An exposed strand edge needs hydrogen-bond partners, the greasy side chains around it need cover from water, and nearby charges need to stay solvated or paired. This site on a UspA domain protein from Methanohalobium poses all three problems to a 76-residue minibinder. Every structure and outcome here is computed, with binding judged from modelled interfaces rather than measured.

Target: MVDKYNNILIATDGSENSKNAIQSGINLASKTGAKVYAVYVIHPVSVTTGRKGPDWVEAAREMMRDEGEKATNYIKKMGDEENLEVESVILEGDPGDEIVKFADKNDVDLIVMGTRGLSGIQRFMVGSVADKVVKHSNTEVLIVPS

Starting binder: SRSEIIYDLGDIIVDVDLRKGIITITDLSDNGKKSEYKLEMLGVDRDDPIAVVEAVLRMLDDMGINVDNVLILIRN

Backbone model:
């Protein structure tokens, strides 16, 4: 028997470099019937850049939450077109740590990620989030260059 | 296997098996031709899987292989 993926995590940072990874993850989920977790992680607000008072910190977090909702809704719309079960997930913390932790807790068996959105040869350079996920994940990781 | 399902997604699939130390490149534009390499051939630290992936992609680019539709599967 051929094993299948049952639970696929598609990580997005909302940027254009995520789109190829999203398409590949949705295509794979469609072929396997896997549940999709569409995951965005809200970054911690920097002490030196966001410290204008509590209102500025909260405004920055709300901006990132709005961005995460847009990014995960994009994945959900693509999954809905393929009649997939898609759960939108917004996490908060260090992106690499949160992705690995979520994947372990939810029996994810494939993590799909993009690379940095740089042109030319630099597109082969994996960003710090993907580096941490590949190094620390207990599950398979599919890297989809932009 | 699960890696077989991924072979339907792109033109070139790079399967990195870190435990076996094997890289398998499948070229779907060339009738699914497979090439197998040992990780030690890259001269990079096997404990740095990202350096391995980047070295493979640079090797493909240097050989003139079209990397625009490359997908990289990393198995631990």
């Amino acid at each position: 028997m051929v094993d299948k993926y049952n639970n696929i995590l598609i990580a997005t940072d909302g940027s254009e470099n995520s789109k190829n990874a999203i398409q590949s993850g949705i295509n794979l989920a469609s072929k396997t019937g896997a549940k999709v977790y569409a995951v965005y992680v809200i970054h911690p607000v920097s002490v030196t850049t966001g410290r204008k008072g509590p209102d500025w910190v909260e405004a920055a977090r709300e901006m990132m939450r709005d961005e995460g909702e847009k990014a995960t809704n994009y994945i959900k719309k693509m999954g809905d077109e393929e009649n997939l079960e898609v759960e939108s997930v917004i996490l908060e913390g260090d992106p690499g740590d949160e992705i690995v932790k979520f994947a372990d807790k939810n029996d994810v068996d494939l993590i799909v990620m993009g690379t940095r959105g740089l042109s030319g040869i630099q597109r082969f350079m994996v960003g710090s989030v993907a580096d941490k996920v590949v190094k620390h994940s207990n599950t398979e990781v599919l890297i989809v260059p932009s | 296997s699960r890696s077989e399902i991924i072979y339907d997604l792109g033109d070139i699939i790079v399967d990195v098996d870190l435990r076996k130390g094997i890289i398998t490149i499948t070229d779907l534009s060339d009738n699914g031709k497979k090439s197998e390499y040992k990780l030690e051939m890259l001269g990079v630290d096997r404990d740095d899987p990202i350096a391995v992936v980047e070295a493979v992609l640079r090797m493909l680019d240097d050989m003139g292989i079209n990397v625009d539709n490359v997908l990289i599967l990393i198995r631990n």

The starting binder is the first lead. Its last strand pairs with target Val141 and Ile143, while its helix lies against target Phe124, Val126 and Val134. Mutations are always in the binder, and each mutant is compared with the current lead.

## Mutant 1

Q: Binder Glu54, in the helix, touches target Met125 and hydrogen-bonds to the Val126 backbone. Leu73, in the last strand, rests on target Leu142. Do E54V and L73N favor complex formation?

A: Formation is predicted to be strongly disfavored. No reliable pose emerges. Losing a hydrogen bond or placing an amide against leucine could each be responsible.

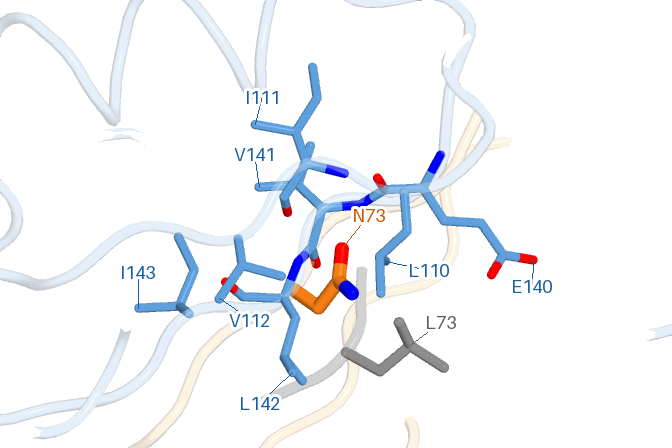
L73N overlaid on the earlier pose near target Glu140 and Leu142, with the old side chain gray, the new orange and target residues blue. In every panel, a dashed line is a polar contact in that particular model; the text goes by what most predictions agree on, which may be fewer bonds.

## Mutant 2

Q: Binder loop residue Arg2 touches target Asp3 and Tyr5 and salt-bridges Glu140. Loop residue Leu9 touches target Asn27 and Leu28. Should I prioritize R2T with L9F?

A: There is no particular reason to, as predicted binding hardly changes. Thr2 has no lasting contact and Phe9 only grazes target Ser24 and Asn27, so the original contacts seem dispensable.

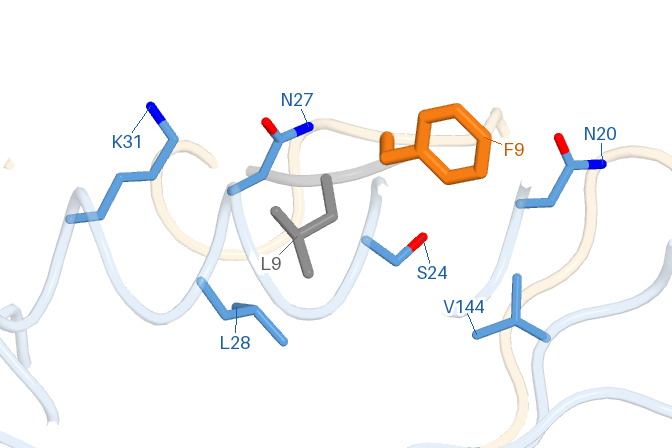
L9F near target Ser24, Asn27 and Leu28.

## Mutant 3

Q: In the binder helix, Ile50 meets target Val126, Asp131 and Val134, while Arg58 brushes target Ile121. Does binding rise after I50L and R58M?

A: No, it is predicted to fall. Leu50 loses target Val134, and Met58 only skims target Phe124. Leucine, which branches farther from the backbone, may fit this patch less well.

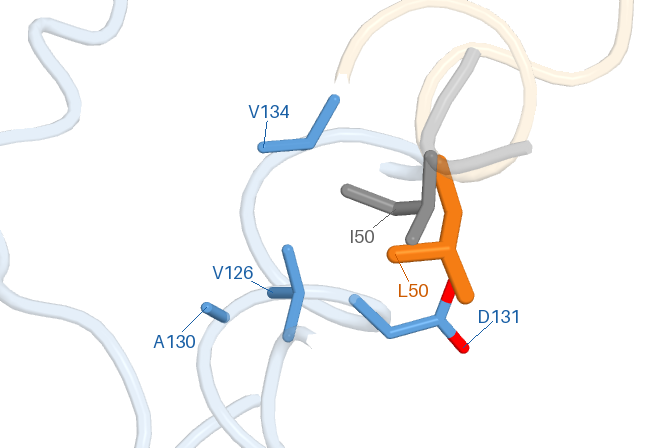
I50L near target Val126, Asp131 and Val134.

## Mutant 4

Q: Binder loop residue Asp45 has no stable target contact, and loop residue Val67 rests on target Phe124. Is complex formation favored by D45S and V67Y?

A: It is favored in the prediction, and this becomes the current lead. Neither new residue holds a contact, so the cause is unclear. It may be indirect, since binder Val53, Leu57 and Leu73 now reach target Val126, Pro145 and Glu140, respectively.

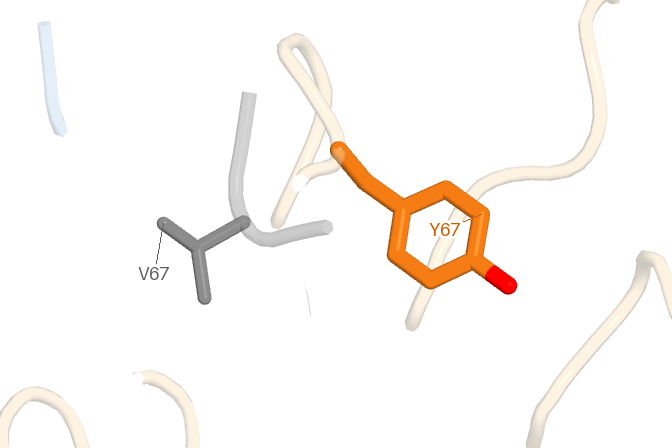
V67Y, with the old binder overlaid on the new pose and no target residue close enough to draw.

## Mutant 5

Q: Neither binder Met59, in the helix, nor Tyr67 keeps a target contact. Should I prioritize M59F with Y67V?

A: No, predicted binding falls. Phe59 stays clear of the target, and Val67 grazes target Phe124 and Pro145. The contacts do not explain the drop.

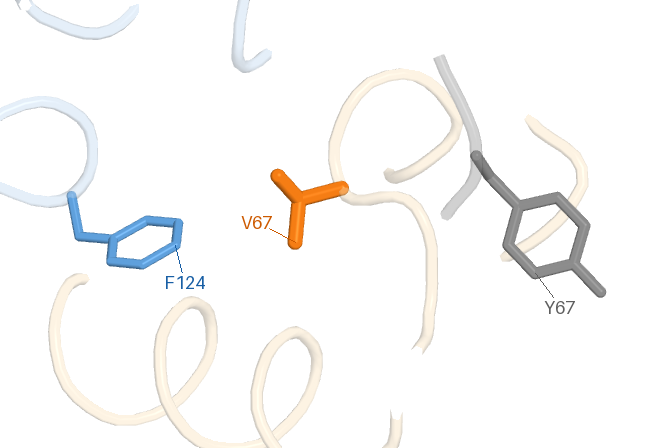
Y67V near target Phe124, with the old binder overlaid on the new pose.

## Mutant 6

Q: Binder loop residue Val70 lightly touches target Ile143, Val144 and Pro145. Arg75, in the last strand, lies against target Glu140. Does binding rise after V70F and R75N?

A: No, it falls sharply in the model. Asn75 still meets target Glu140, while Phe70 settles on target Pro145 and binder Leu57 loses it. The ring may crowd this corner, though the lost charge could also matter.

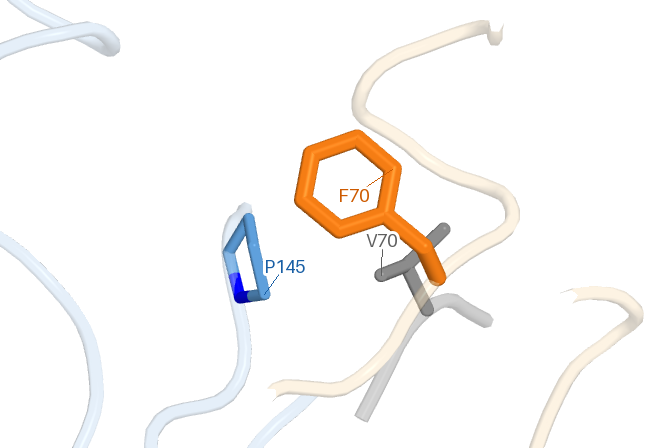
V70F beside target Pro145.

## Mutant 7

Q: Binder Ile72 and Ile74 form backbone hydrogen bonds with target Ile143 and Val141. Do I72T and I74S favor complex formation?

A: The prediction heavily disfavors it, and no dependable pose is found. Both backbones could still hydrogen-bond, so the pairing probably needs hydrophobic side chains to support and shield it.

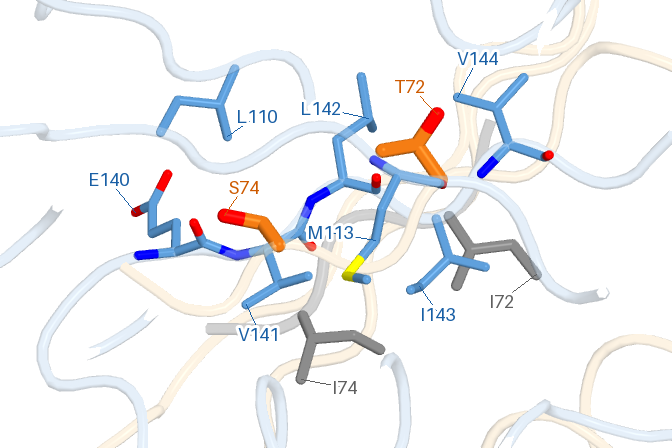
I72T and I74S overlaid on the earlier pose near target Val141 and Ile143.

## Mutant 8

Q: Binder Ile72 pairs with target Ile143, and Leu73 covers target Glu140 and Leu142. Should I prioritize I72Y with L73I?

A: No, expected binding drops steeply. Tyr72 keeps the backbone bond and leans on target Ile143, but Ile73 loses target Leu142. Leucine's shape may matter here, beyond its hydrophobicity.

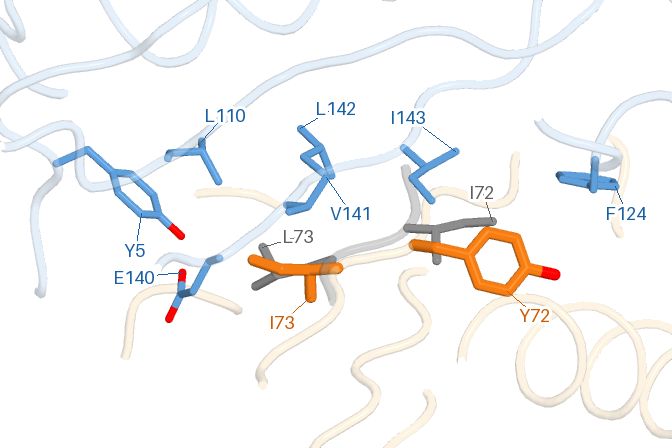
I72Y and L73I near target Glu140, Leu142 and Ile143.

## Mutant 9

Q: Binder Arg2 touches target Asp3 and Tyr5 and salt-bridges Glu140. Ile50 now meets target Val126 and Asp131. Does binding rise after R2I and I50V?

A: Yes, predicted binding rises, making this the current lead. Ile2 only brushes target Tyr5 and Leu142, while Val50 adds target Val134 and Lys135. The smaller valine may let the helix sit closer, though neither mutation is tested alone.

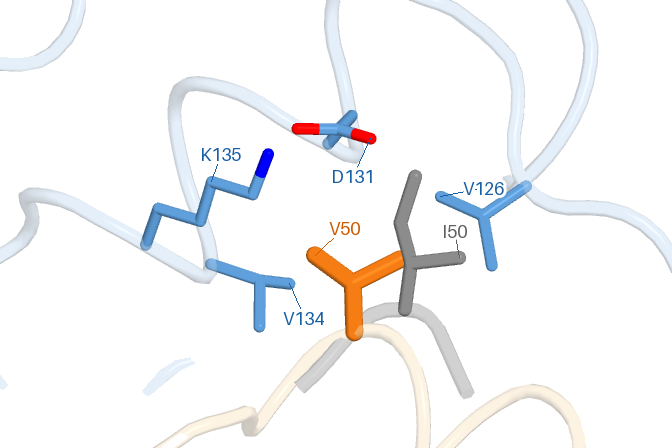
I50V near target Val126, Asp131, Val134 and Lys135.

## Mutant 10

Q: Binder Val50 touches target Val126, Asp131, Val134 and Lys135, while Met59 has no lasting contact. Is complex formation favored by V50I and M59F?

A: It is strongly disfavored in the model. Ile50 loses target Lys135, Phe59 finds no partner, and binder Leu57, Tyr67 and Val70 all leave target Pro145. Added bulk at either position may disturb how the binder sits.

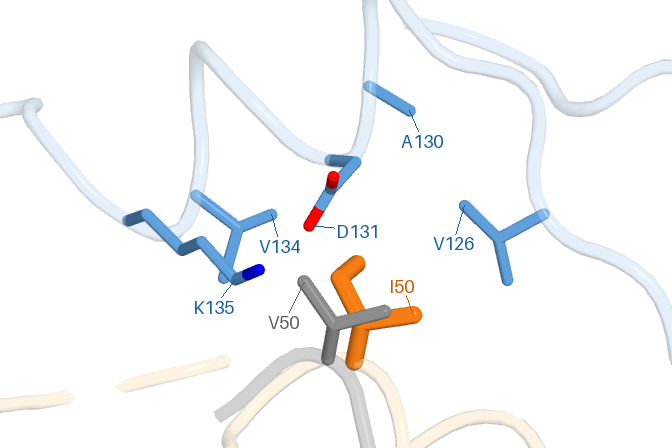
V50I near target Val126, Val134 and Lys135.

## Mutant 11

Q: Binder Val50 sits on that same patch, and Tyr67 now touches target Arg123 and Pro145. Should I prioritize V50I with Y67V?

A: No, predicted binding falls a long way. Ile50 again loses target Lys135, and Val67 meets target Phe124 instead of tyrosine's partners. Both mutations have appeared in other losses, so both are suspect.

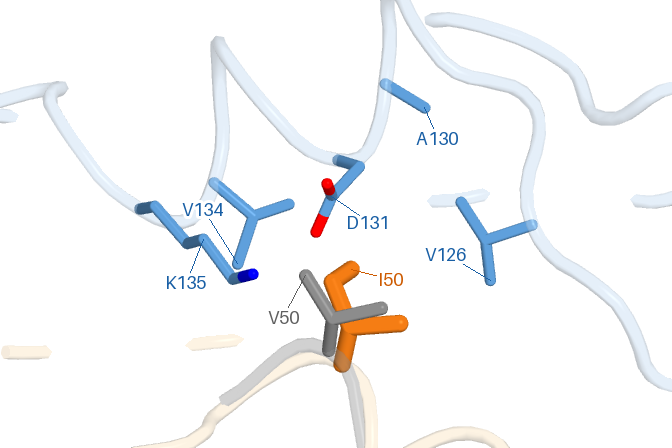
V50I beside target Asp131, Val134 and Lys135.

## Mutant 12

Q: Binder Ile2 grazes target Tyr5 and Leu142. Tyr7, in the first strand, has no stable target contact. Does binding rise after I2R and Y7F?

A: Yes, it is predicted to rise, and this becomes the current lead. The pose shifts, and Arg2 now hydrogen-bonds to the backbone of target Val134, Ser137 and Thr139. Arginine suits clustered carbonyl oxygens, but it made different contacts in earlier leads. Phe7, though not in contact, may help enable this pose.

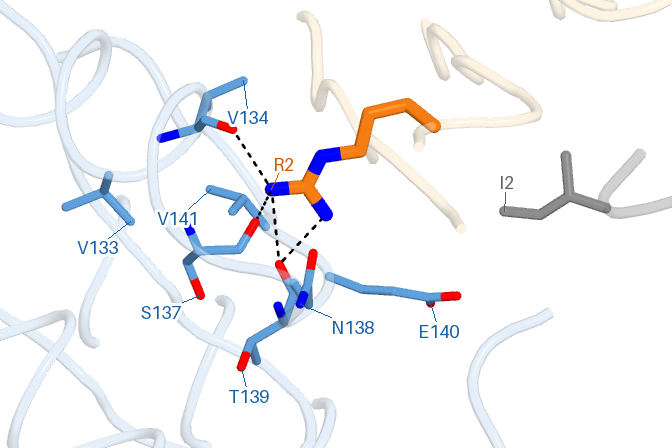
I2R near target Val134, Ser137 and Thr139, with the old binder overlaid on the new pose.

## Mutant 13

Q: Binder Ile72 pairs with target Ile143. Arg75 salt-bridges target Glu140 but lies near the similarly charged Lys4. Do I72Y and R75Y favor complex formation?

A: Predicted formation is about the same. Tyr72 keeps the pairing and adds a hydrogen bond to the target Phe124 backbone. Tyr75 touches target Glu140, shedding both attraction and repulsion. Tyrosine seems tolerable at 72, which points toward L73I in mutant 8, although the lead has since changed.

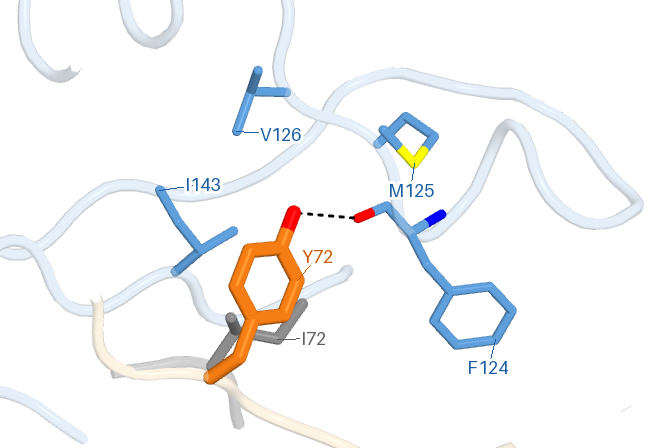
I72Y near target Phe124 and Ile143.

## Mutant 14

Q: Binder Leu57, in the helix, and Tyr67 both rest on target Phe124. Should I prioritize L57M with Y67I?

A: Not especially, since expected binding barely moves. Met57 and Ile67 both keep that contact, suggesting that the ring accepts various hydrophobic partners.

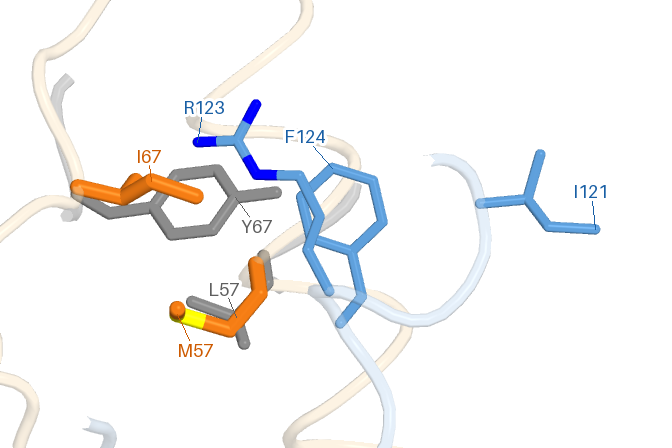
L57M and Y67I around target Phe124.

## Mutant 15

Q: Binder Leu57 touches target Phe124, and Leu71, in the last strand, touches target Val144. Does binding rise after L57F and L71A?

A: No, it stays roughly flat in the prediction. Phe57 adds target Leu118, while Ala71 only skims target Leu142, Ile143 and Val144. Either both mutations are mild or their effects cancel.

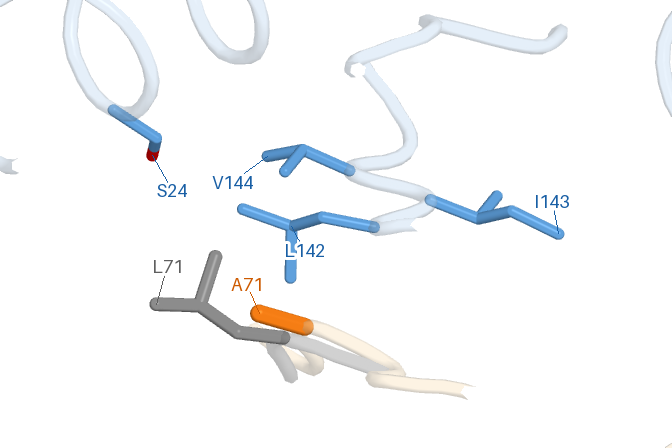
L71A near target Leu142, Ile143 and Val144.

## Mutant 16

Q: Binder Glu54 now only brushes target Phe124, Met125 and Val126, while Arg75 salt-bridges target Glu140. Is complex formation favored by E54W and R75H?

A: The model shows little effect. Trp54 lies on target Ile121 and Met125, and His75 hydrogen-bonds to target Glu140. Binder Val50 and Leu73 lose target Val134 and Met1, respectively, perhaps offsetting any gain.

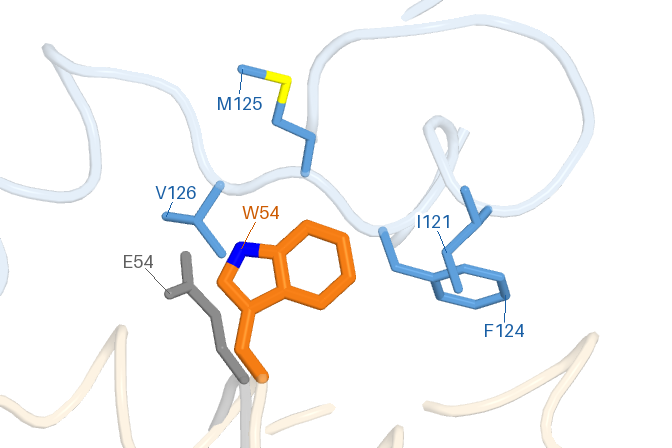
E54W near target Ile121 and Met125.

## What the target wants

Mutant 12 is the best design overall, with a confidently modelled interface and predicted binding far above the start. It carries Y7F, D45S, I50V and V67Y, with Arg2 restored.

Final binder: SRSEIIFDLGDIIVDVDLRKGIITITDLSDNGKKSEYKLEMLGVSRDDPVAVVEAVLRMLDDMGINYDNVLILIRN

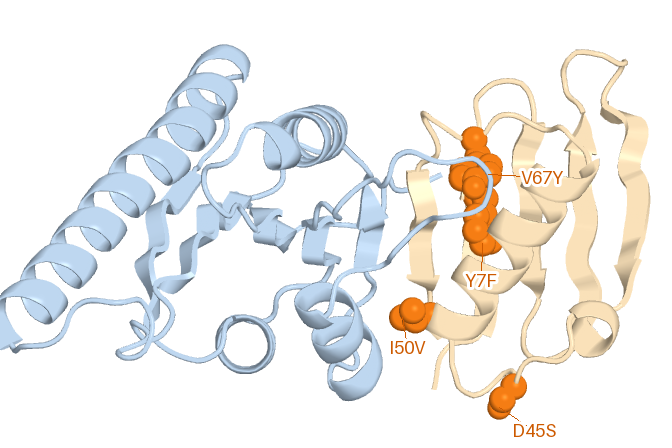
The final complex, with the target pale blue, the binder pale orange and side chains that differ from the start as orange spheres.

The predictions favor a hydrophobic binder strand paired with target Val141 and Ile143, with a large side chain at 72, leucine at 73 over target Leu142, and isoleucine at 74. They also favor valine at 50 against target Val126 and Val134, and hydrophobic side chains at 57 and 67 around target Phe124. In the final pose, binder Arg2 supplies hydrogen bonds to the target backbone, while the salt bridge from binder Arg75 appears replaceable.

Because every mutant changes a pair of residues, the cautions are inferences. The predictions argue against small polar residues at binder positions 72 to 74, isoleucine at 73, larger side chains at 50, a return to valine at 67, and possibly phenylalanine at 59 or 70.